# Designing a minibinder for a bacterial methyltransferase DNA-binding domain

The surface covered by this binder combined an exposed tryptophan on a helix, a group of arginines, and a loop bearing proline, valine and phenylalanine. It belonged to a bacterial methylated-DNA-[protein]-cysteine S-methyltransferase DNA binding domain-containing protein.

Target sequence: MDDFYSRIYALVAAIPPGKVATYGQIAELAGKPRGARAVGWAMHSTPRALHLPCHRVVNRSGTLAPTGVFDAPEVQRAMLEAEGVGFLPDGRIDLARHLWERGPAQQEGPGAPAVES

Starting minibinder, 93 residues: NYMSEMEREFFYMYIERSLEHFKEEYNLSDEELRRFREMVYERLPSLEERLRELGREAEERGISEEEQFRRDLRAASEFLRETLREFLRRYRQ

Backbone model:
Amino acid sequence: MDDFYSRIYALVAAIPPGKVATYGQIAELAGKPRGARAVGWAMHSTPRALHLPCHRVVNRSGTLAPTGVFDAPEVQRAMLEAEGVGFLPDGRIDLARHLWERGPAQQEGPGAPAVES
Amino acid sequence: NYMSEMEREFFYMYIERSLEHFKEEYNLSDEELRRFREMVYERLPSLEERLRELGREAEERGISEEEQFRRDLRAASEFLRETLREFLRRYRQ
């Protein structure tokens, strides 16, 4: 698998249960900020045998994936709810609480190294 | 180009995964799957033309890549379901 493919899969595998990432976030973290479409297709074409948590990759608006051939929004919602992901009354994911913050750690003090604190 | 080589590779993987899904959902034999695959690929140029049209519209209107993918996936899924319905009408009676 090419470096971009490998980076996408590694990033998706790292999304913790209870969190979600957007297609654009994965593309940016994988080094191709304008690659959200490629990530979208990758998430809808990954063989089940890879056991990747593709259900944790969602639209920036918080909507679930559109109805594809083999995945239904009800299945994706059920998987996310089982992991503790909350939904707003209109059916959108509560991104304020559940968006994955994998990007560079925010520095909290002057001169501190880039760490999570 | 409206779709990079990488996007196209994943797109064809989506097509093949969808064929596997329909084989399981409709209990297609290996021969039926072969015939259905032939019908899908015979008609695929029409979907690719539709995706090119969607891509031009997205550039002209400044539609985000995430919304572009949403539109592309919808078009591809509708194409596959329409093709499946035609296949079942012709070959399953």
């Amino acid at each position: 698998m090419d470096d971009f493919y490998s980076r996408i899969y590694a990033l998706v595998a790292a999304i913790p249960p209870g969190k979600v990432a957007t297609y654009g976030q994965i593309a940016e973290l994988a080094g191709k900020p304008r690659g959200a479409r490629a990530v979208g297709w990758a998430m809808h074409s990954t063989p089940r045998a890879l056991h990747l948590p593709c259900h944790r990759v969602v639209n920036r608006s918080g909507t679930l994936a559109p109805t594809g051939v083999f995945d239904a929004p009800e299945v994706q919602r059920a998987m996310l709810e089982a992991e503790g992901v909350g939904f707003l009354p209109d059916g959108r994911i509560d991104l304020a609480r559940h968006l994955w913050e994998r990007g560079p750690a925010q520095q909290e003090g002057p001169g501190a190294p880039a760490v999570e604190s | 180009n409206y779709m990079s080589e990488m996007e196209r590779e994943f797109f064809y993987m989506y097509i093949e995964r969808s064929l596997e899904h329909f084989k399981e959902e409709y209990n297609l034999s290996d021969e039926e799957l072969r015939r259905f695959r032939e019908m899908v690929y015979e008609r695929l140029p029409s979907l690719e033309e539709r995706l090119r049209e969607l891509g031009r519209e997205a550039e002209e209107r400044g539609i985000s890549e995430e919304e572009q993918f949403r539109r592309d996936l919808r078009a591809a899924s509708e194409f596959l379901r329409e093709t499946l319905r035609e296949f079942l009408r012709r070959y399953r009676q």

Binder helices 1 and 3 lay against target W41, reaching the basic residues R34, R37 and R60 and the loop from P66 to F70. Each step made one or two replacements in the parent, the best design up to that point. All structures and all shifts in binding were computed, and no experiment checked them.

## Step 1: L to F at position 80

Replacing L with F at position 80, in helix 3, was predicted to diminish binding. Leucine had rested against target V69, whereas phenylalanine found no lasting partner, and binder Y14 lost its hydrogen bond to the V69 backbone. The ring probably fitted this loop poorly.

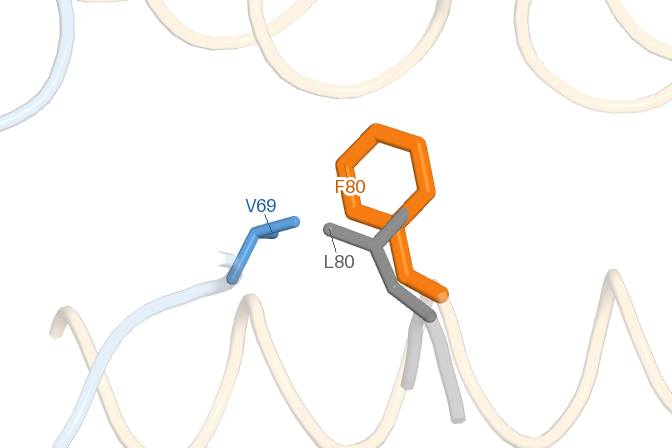
L to F at position 80 near target V69, with the old side chain gray, the new one orange and the target blue. Here and below, any dashes link polar atoms that lie close in one sampled model; the discussion ignores those that don't recur across predictions.

## Step 2: R to N at position 81

Predicted binding was unchanged by R to N at position 81, in helix 3. Arginine had hydrogen-bonded to the backbone of target G68 and V69, while the shorter asparagine only grazed V69. Those bonds therefore seemed dispensable, but without a gain the parent stayed.

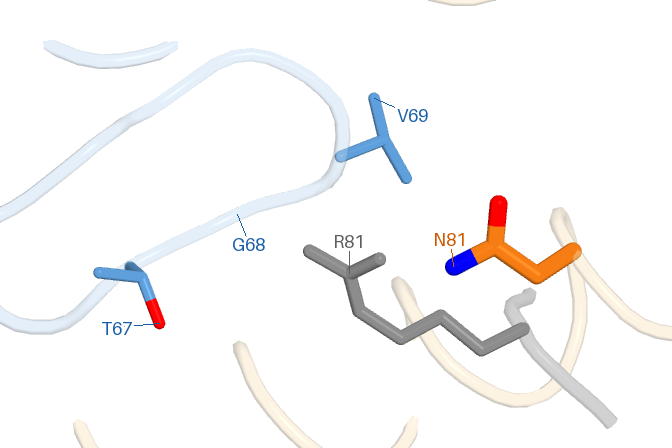
R to N at position 81 beside target T67, G68 and V69.

## Step 3: E to K at position 66

With E to K at position 66, in helix 3, the design came out behind in the prediction. Glutamate had touched target Y23 and R60 and hydrogen-bonded to the backbone of G24 and R60. Lysine instead met target N59 and bonded to S61. Its amine cannot accept backbone hydrogen bonds, and its charge probably suited this basic patch poorly.

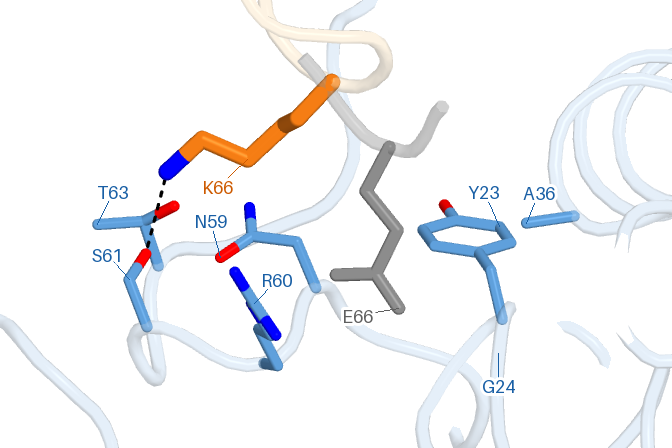
E to K at position 66 among target Y23, G24, N59, R60 and S61.

## Step 4: E to D at position 7

E to D at position 7, in helix 1, left predicted binding about level. Aspartate kept the salt bridge to target R37 and the contact with A38, suggesting that charge mattered more than reach. The parent retained glutamate.

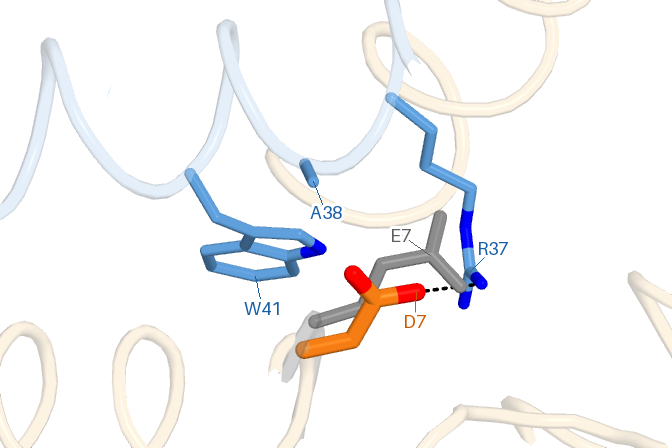
E to D at position 7 with target R37, A38 and W41.

## Step 5: F to M at position 10, F to I at position 69

Predicted binding was weaker after F to M at position 10 (helix 1) and F to I at position 69 (helix 3). Both rings had pressed on target W41, and neither new residue did: methionine lay against target Y5 and A38, and isoleucine against Y23, A36, R37 and G40. Lost aromatic packing was a plausible cause, though neither replacement was tested alone.

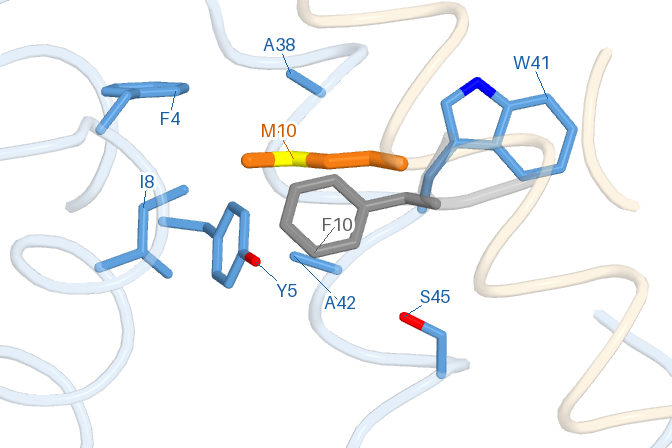
F to M at position 10 near target Y5, A38, W41 and A42.

## Step 6: E to K at position 7, E to L at position 66

Together, E to K at position 7 and E to L at position 66 were predicted to diminish binding sharply. The glutamates had engaged target R37 and the backbone of G24 and R60. The variant could not be placed reliably, so its contacts were unknown, but removing both acids from a basic surface was a likely cost.

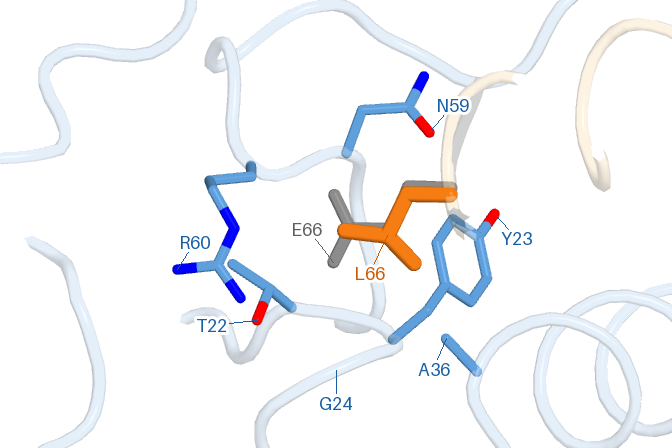
E to L at position 66, laid onto the parent's pose, near target Y23, G24 and R60.

## Step 7: F to V at position 10, H to E at position 21

A design with F to V at position 10 and H to E at position 21, both in helix 1, was expected to be a weaker binder. Valine kept target Y5 and W41 but exchanged A42 for M1. Glutamate gave up histidine's contact with target V69 and formed a salt bridge to R48. Meanwhile, binder E7 lost its bridge to target R37. The losses apparently outweighed the new pairing, with either replacement possibly responsible.

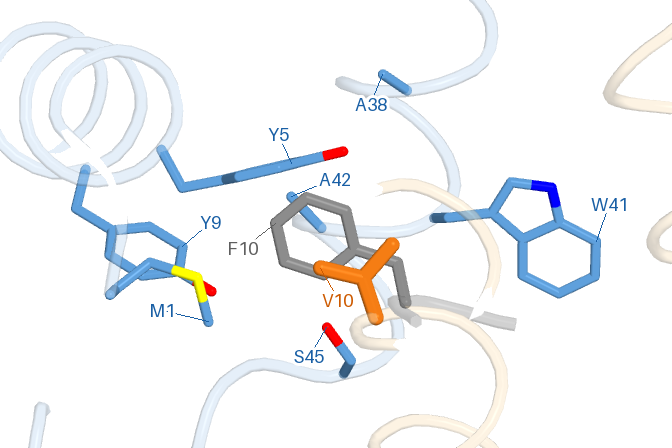
F to V at position 10 beside target M1, Y5, W41 and A42.

## Step 8: F to E at position 69, L to V at position 73

Predicted binding was greatly reduced by F to E at position 69 with L to V at position 73. Both original helix 3 residues had covered target W41 and H44. No dependable pose emerged; adding charge and removing bulk presumably spoiled this hydrophobic center.

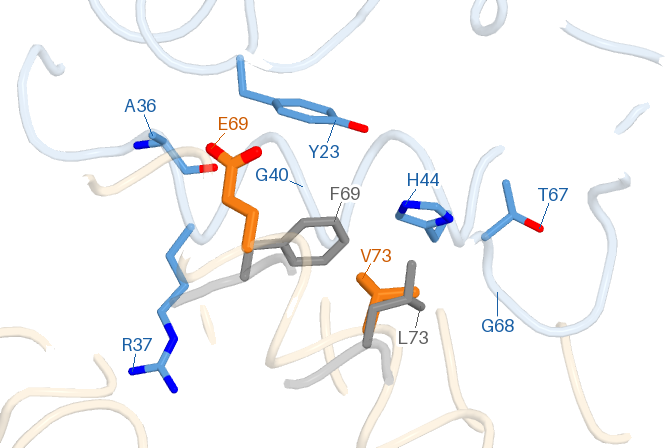
F to E at position 69 and L to V at position 73 with target R37, G40, H44 and G68.

## Step 9: S to H at position 77

S to H at position 77, in helix 3, made no clear difference to predicted binding and was dropped. Serine had touched target G68; histidine touched V69, while binder Y14 lost its backbone bond there. The loop seemed to allow extra bulk without rewarding it.

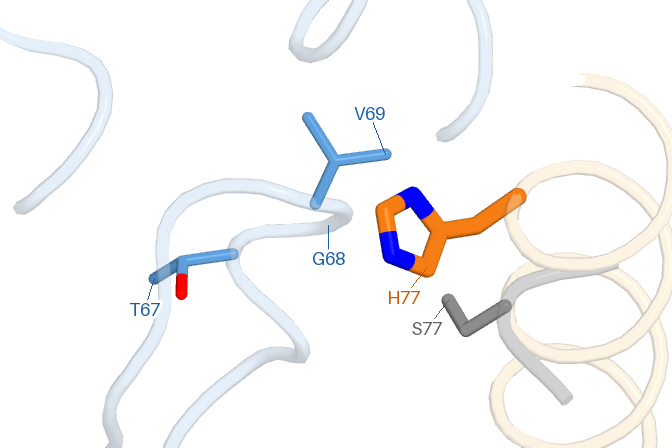
S to H at position 77 along target T67, G68 and V69.

## Step 10: M to V at position 6, F to L at position 11

The helix 1 pair M to V at position 6 and F to L at position 11 came out even in the prediction and was not kept. Valine touched target D2 instead of F4 and Y5. Leucine preserved the contact with target W41, suggesting that an aliphatic side chain could serve there.

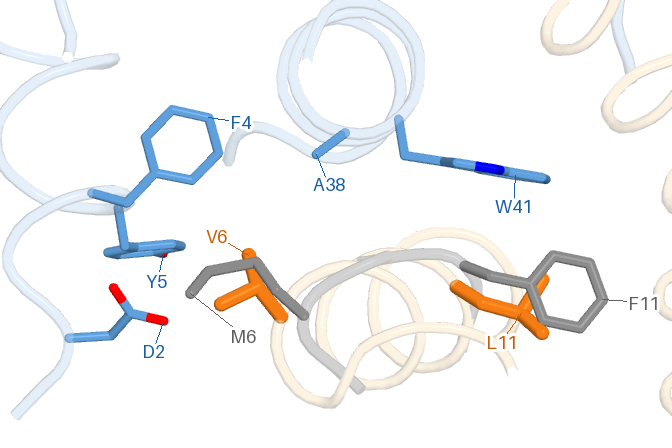
M to V at position 6 and F to L at position 11 near target D2, F4, Y5 and W41.

## Step 11: E to R at position 65, R to K at position 81

Combining E to R at position 65 with R to K at position 81, both in helix 3, made predicted binding far weaker. Glutamate had lain against target R34 and R37 and bonded to the A36 backbone; arginine had bonded to the target loop. The new pose was too uncertain to interpret, but the tolerance of asparagine at position 81 pointed toward position 65.

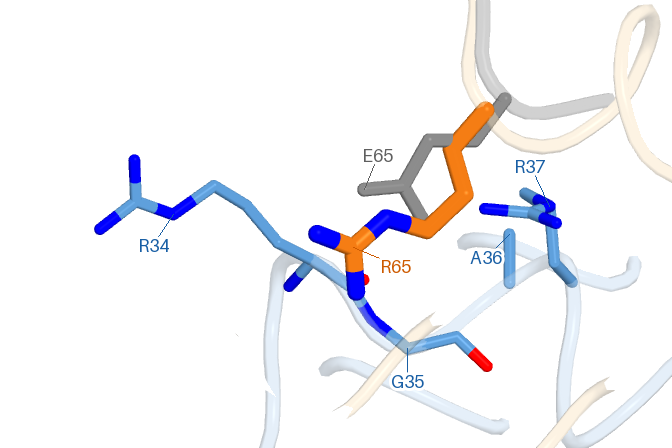
E to R at position 65, laid onto the parent's pose, beside target R34, A36 and R37.

## Step 12: S to W at position 18

After S to W at position 18, in helix 1, predicted binding was unchanged, and serine stayed. Despite its size, tryptophan reached only target V69, as serine had. Binder Y14 lost its bond to target V69 and its contact with F70, perhaps cancelling any benefit.

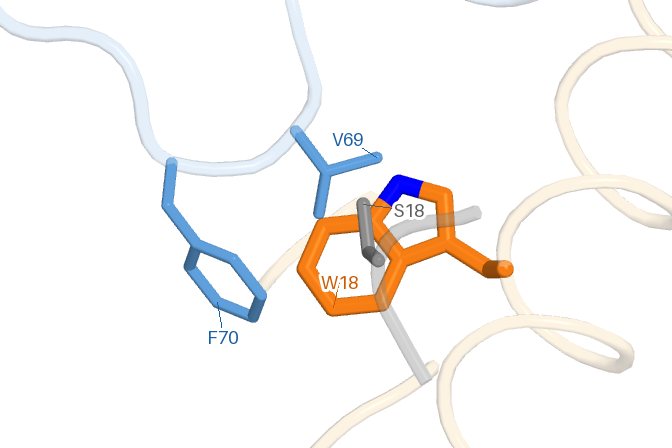
S to W at position 18 with target V69 and F70.

## Step 13: E to R at position 65

Alone, E to R at position 65 came out far behind in the prediction, again without a trustworthy pose. This replacement was thus sufficient for a loss like that of step 11. Repulsion from target R34 and R37, the glutamate's former neighbors, was the likely reason.

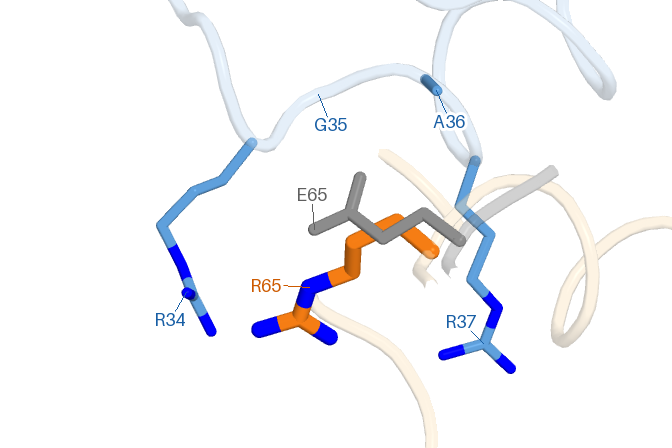
E to R at position 65 near target R34, G35, A36 and R37.

## Step 14: M to A at position 6

M to A at position 6 was predicted to boost binding, and this variant succeeded the starting design as parent. Methionine had contacted target F4 and Y5, while alanine kept only F4. The contacts did not explain the gain. Alanine's small size and strong helix preference may have helped, advantages that valine in step 10 would not have shared fully.

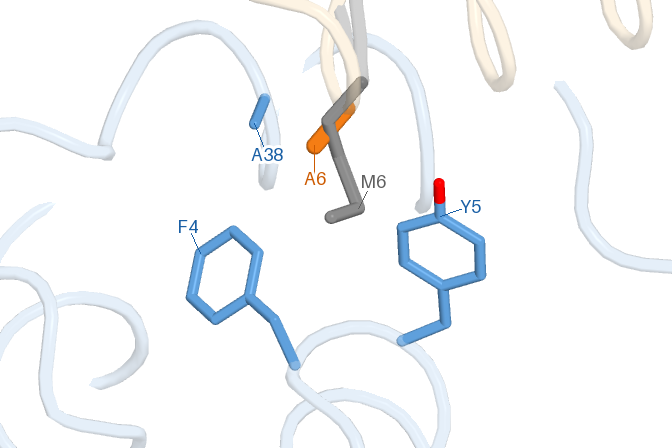
M to A at position 6 beside target F4, Y5 and A38.

## Step 15: L to F at position 73

Predicted binding was improved by L to F at position 73, which was carried forward. Phenylalanine retained leucine's contacts with target W41, H44, P66 and G68, though not T67, and binder E66 and R70 gained backbone bonds to target G24 and L64, respectively. The ring may have filled this aromatic neighborhood more snugly.

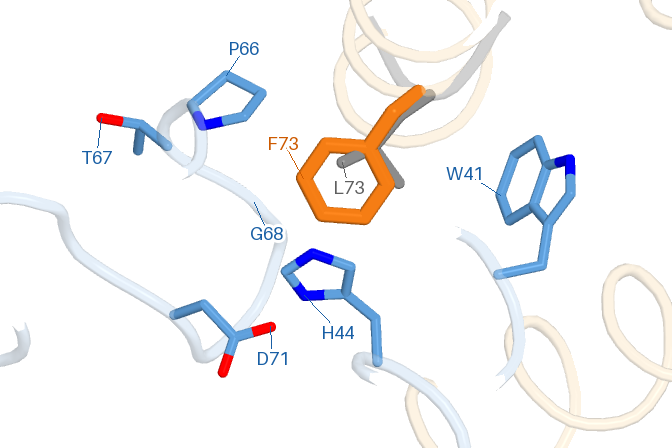
L to F at position 73 among target W41, H44, P66 and G68.

## Step 16: F to L at position 10

F to L at position 10 left predicted binding much the same, so phenylalanine remained. Leucine lost target I8 and Y9 but held Y5, A38, W41 and A42. Hydrophobic coverage of those residues apparently sufficed; methionine and valine, in their paired variants, had each covered only some.

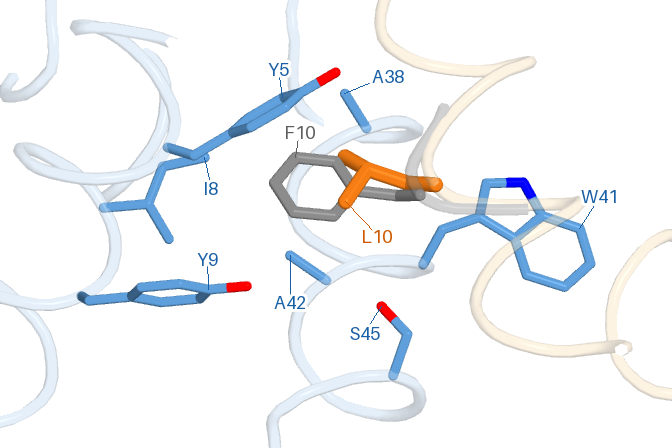
F to L at position 10 with target Y5, I8, Y9, W41 and A42.

## Step 17: R to E at position 70, D to E at position 72

With R to E at position 70 and D to E at position 72, both in helix 3, the design was expected to be a stronger binder, and both were kept. E70 stayed against target P66 and hydrogen-bonded to N59 instead of the L64 backbone. Where D72 had only brushed target W41, the longer E72 pressed against it, hydrogen-bonded to it and formed a salt bridge with R37. Added reach and negative charge may both have helped, but their contributions were not separated.

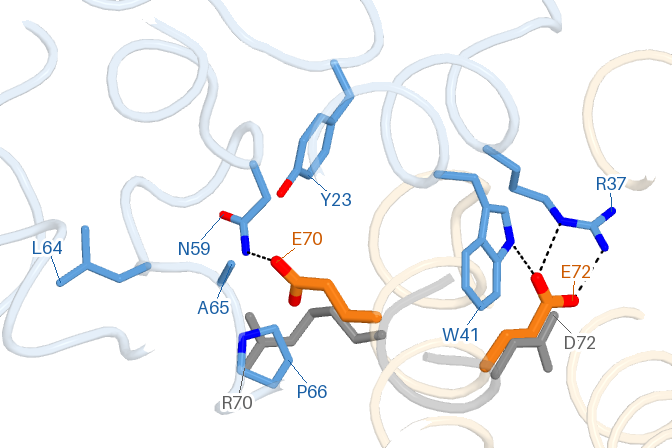
R to E at position 70 and D to E at position 72 near target R37, W41, N59 and P66.

## The resulting design

The best design came from step 17 and carried A6, E70, E72 and F73. It came out far ahead of the start in the prediction, with a confidently modelled interface.

Final sequence: NYMSEAEREFFYMYIERSLEHFKEEYNLSDEELRRFREMVYERLPSLEERLRELGREAEERGISEEEQFEREFRAASEFLRETLREFLRRYRQ

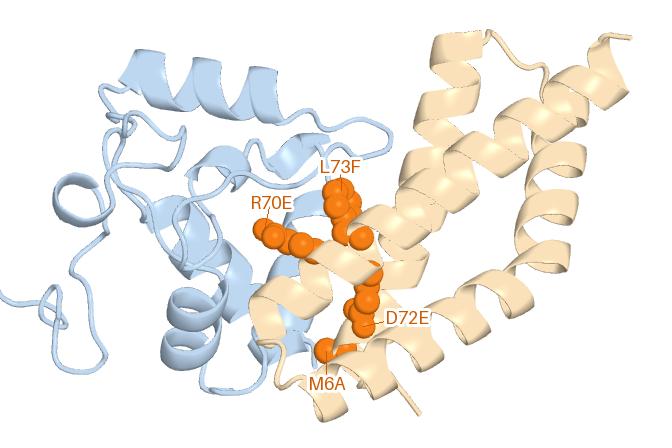
The whole final complex, with the target pale blue, the binder pale orange and the side chains changed from the start as orange spheres.

## What this target wanted from a binder

The predictions favored a hydrophobic center around target W41 and H44, built from binder positions 10, 11, 14, 69 and 73. Phenylalanine was preferred to leucine at 73, whereas either served at 10. Both pairs that removed F69 reduced predicted binding, which argued for keeping that ring. At position 6, alanine was favored over methionine.

Beside this center, the predictions favored acids facing target R34, R37 and R60 and their neighbors: glutamate at binder positions 65 and 66, either acid at 7, and glutamates at 70 and 72 as a pair. The clearest things to avoid were positive charge at 65 or 66 and the joint loss of acids at 7 and 66. Near target V69, larger side chains brought no predicted gain at binder positions 18 and 77, and phenylalanine was disfavored at 80.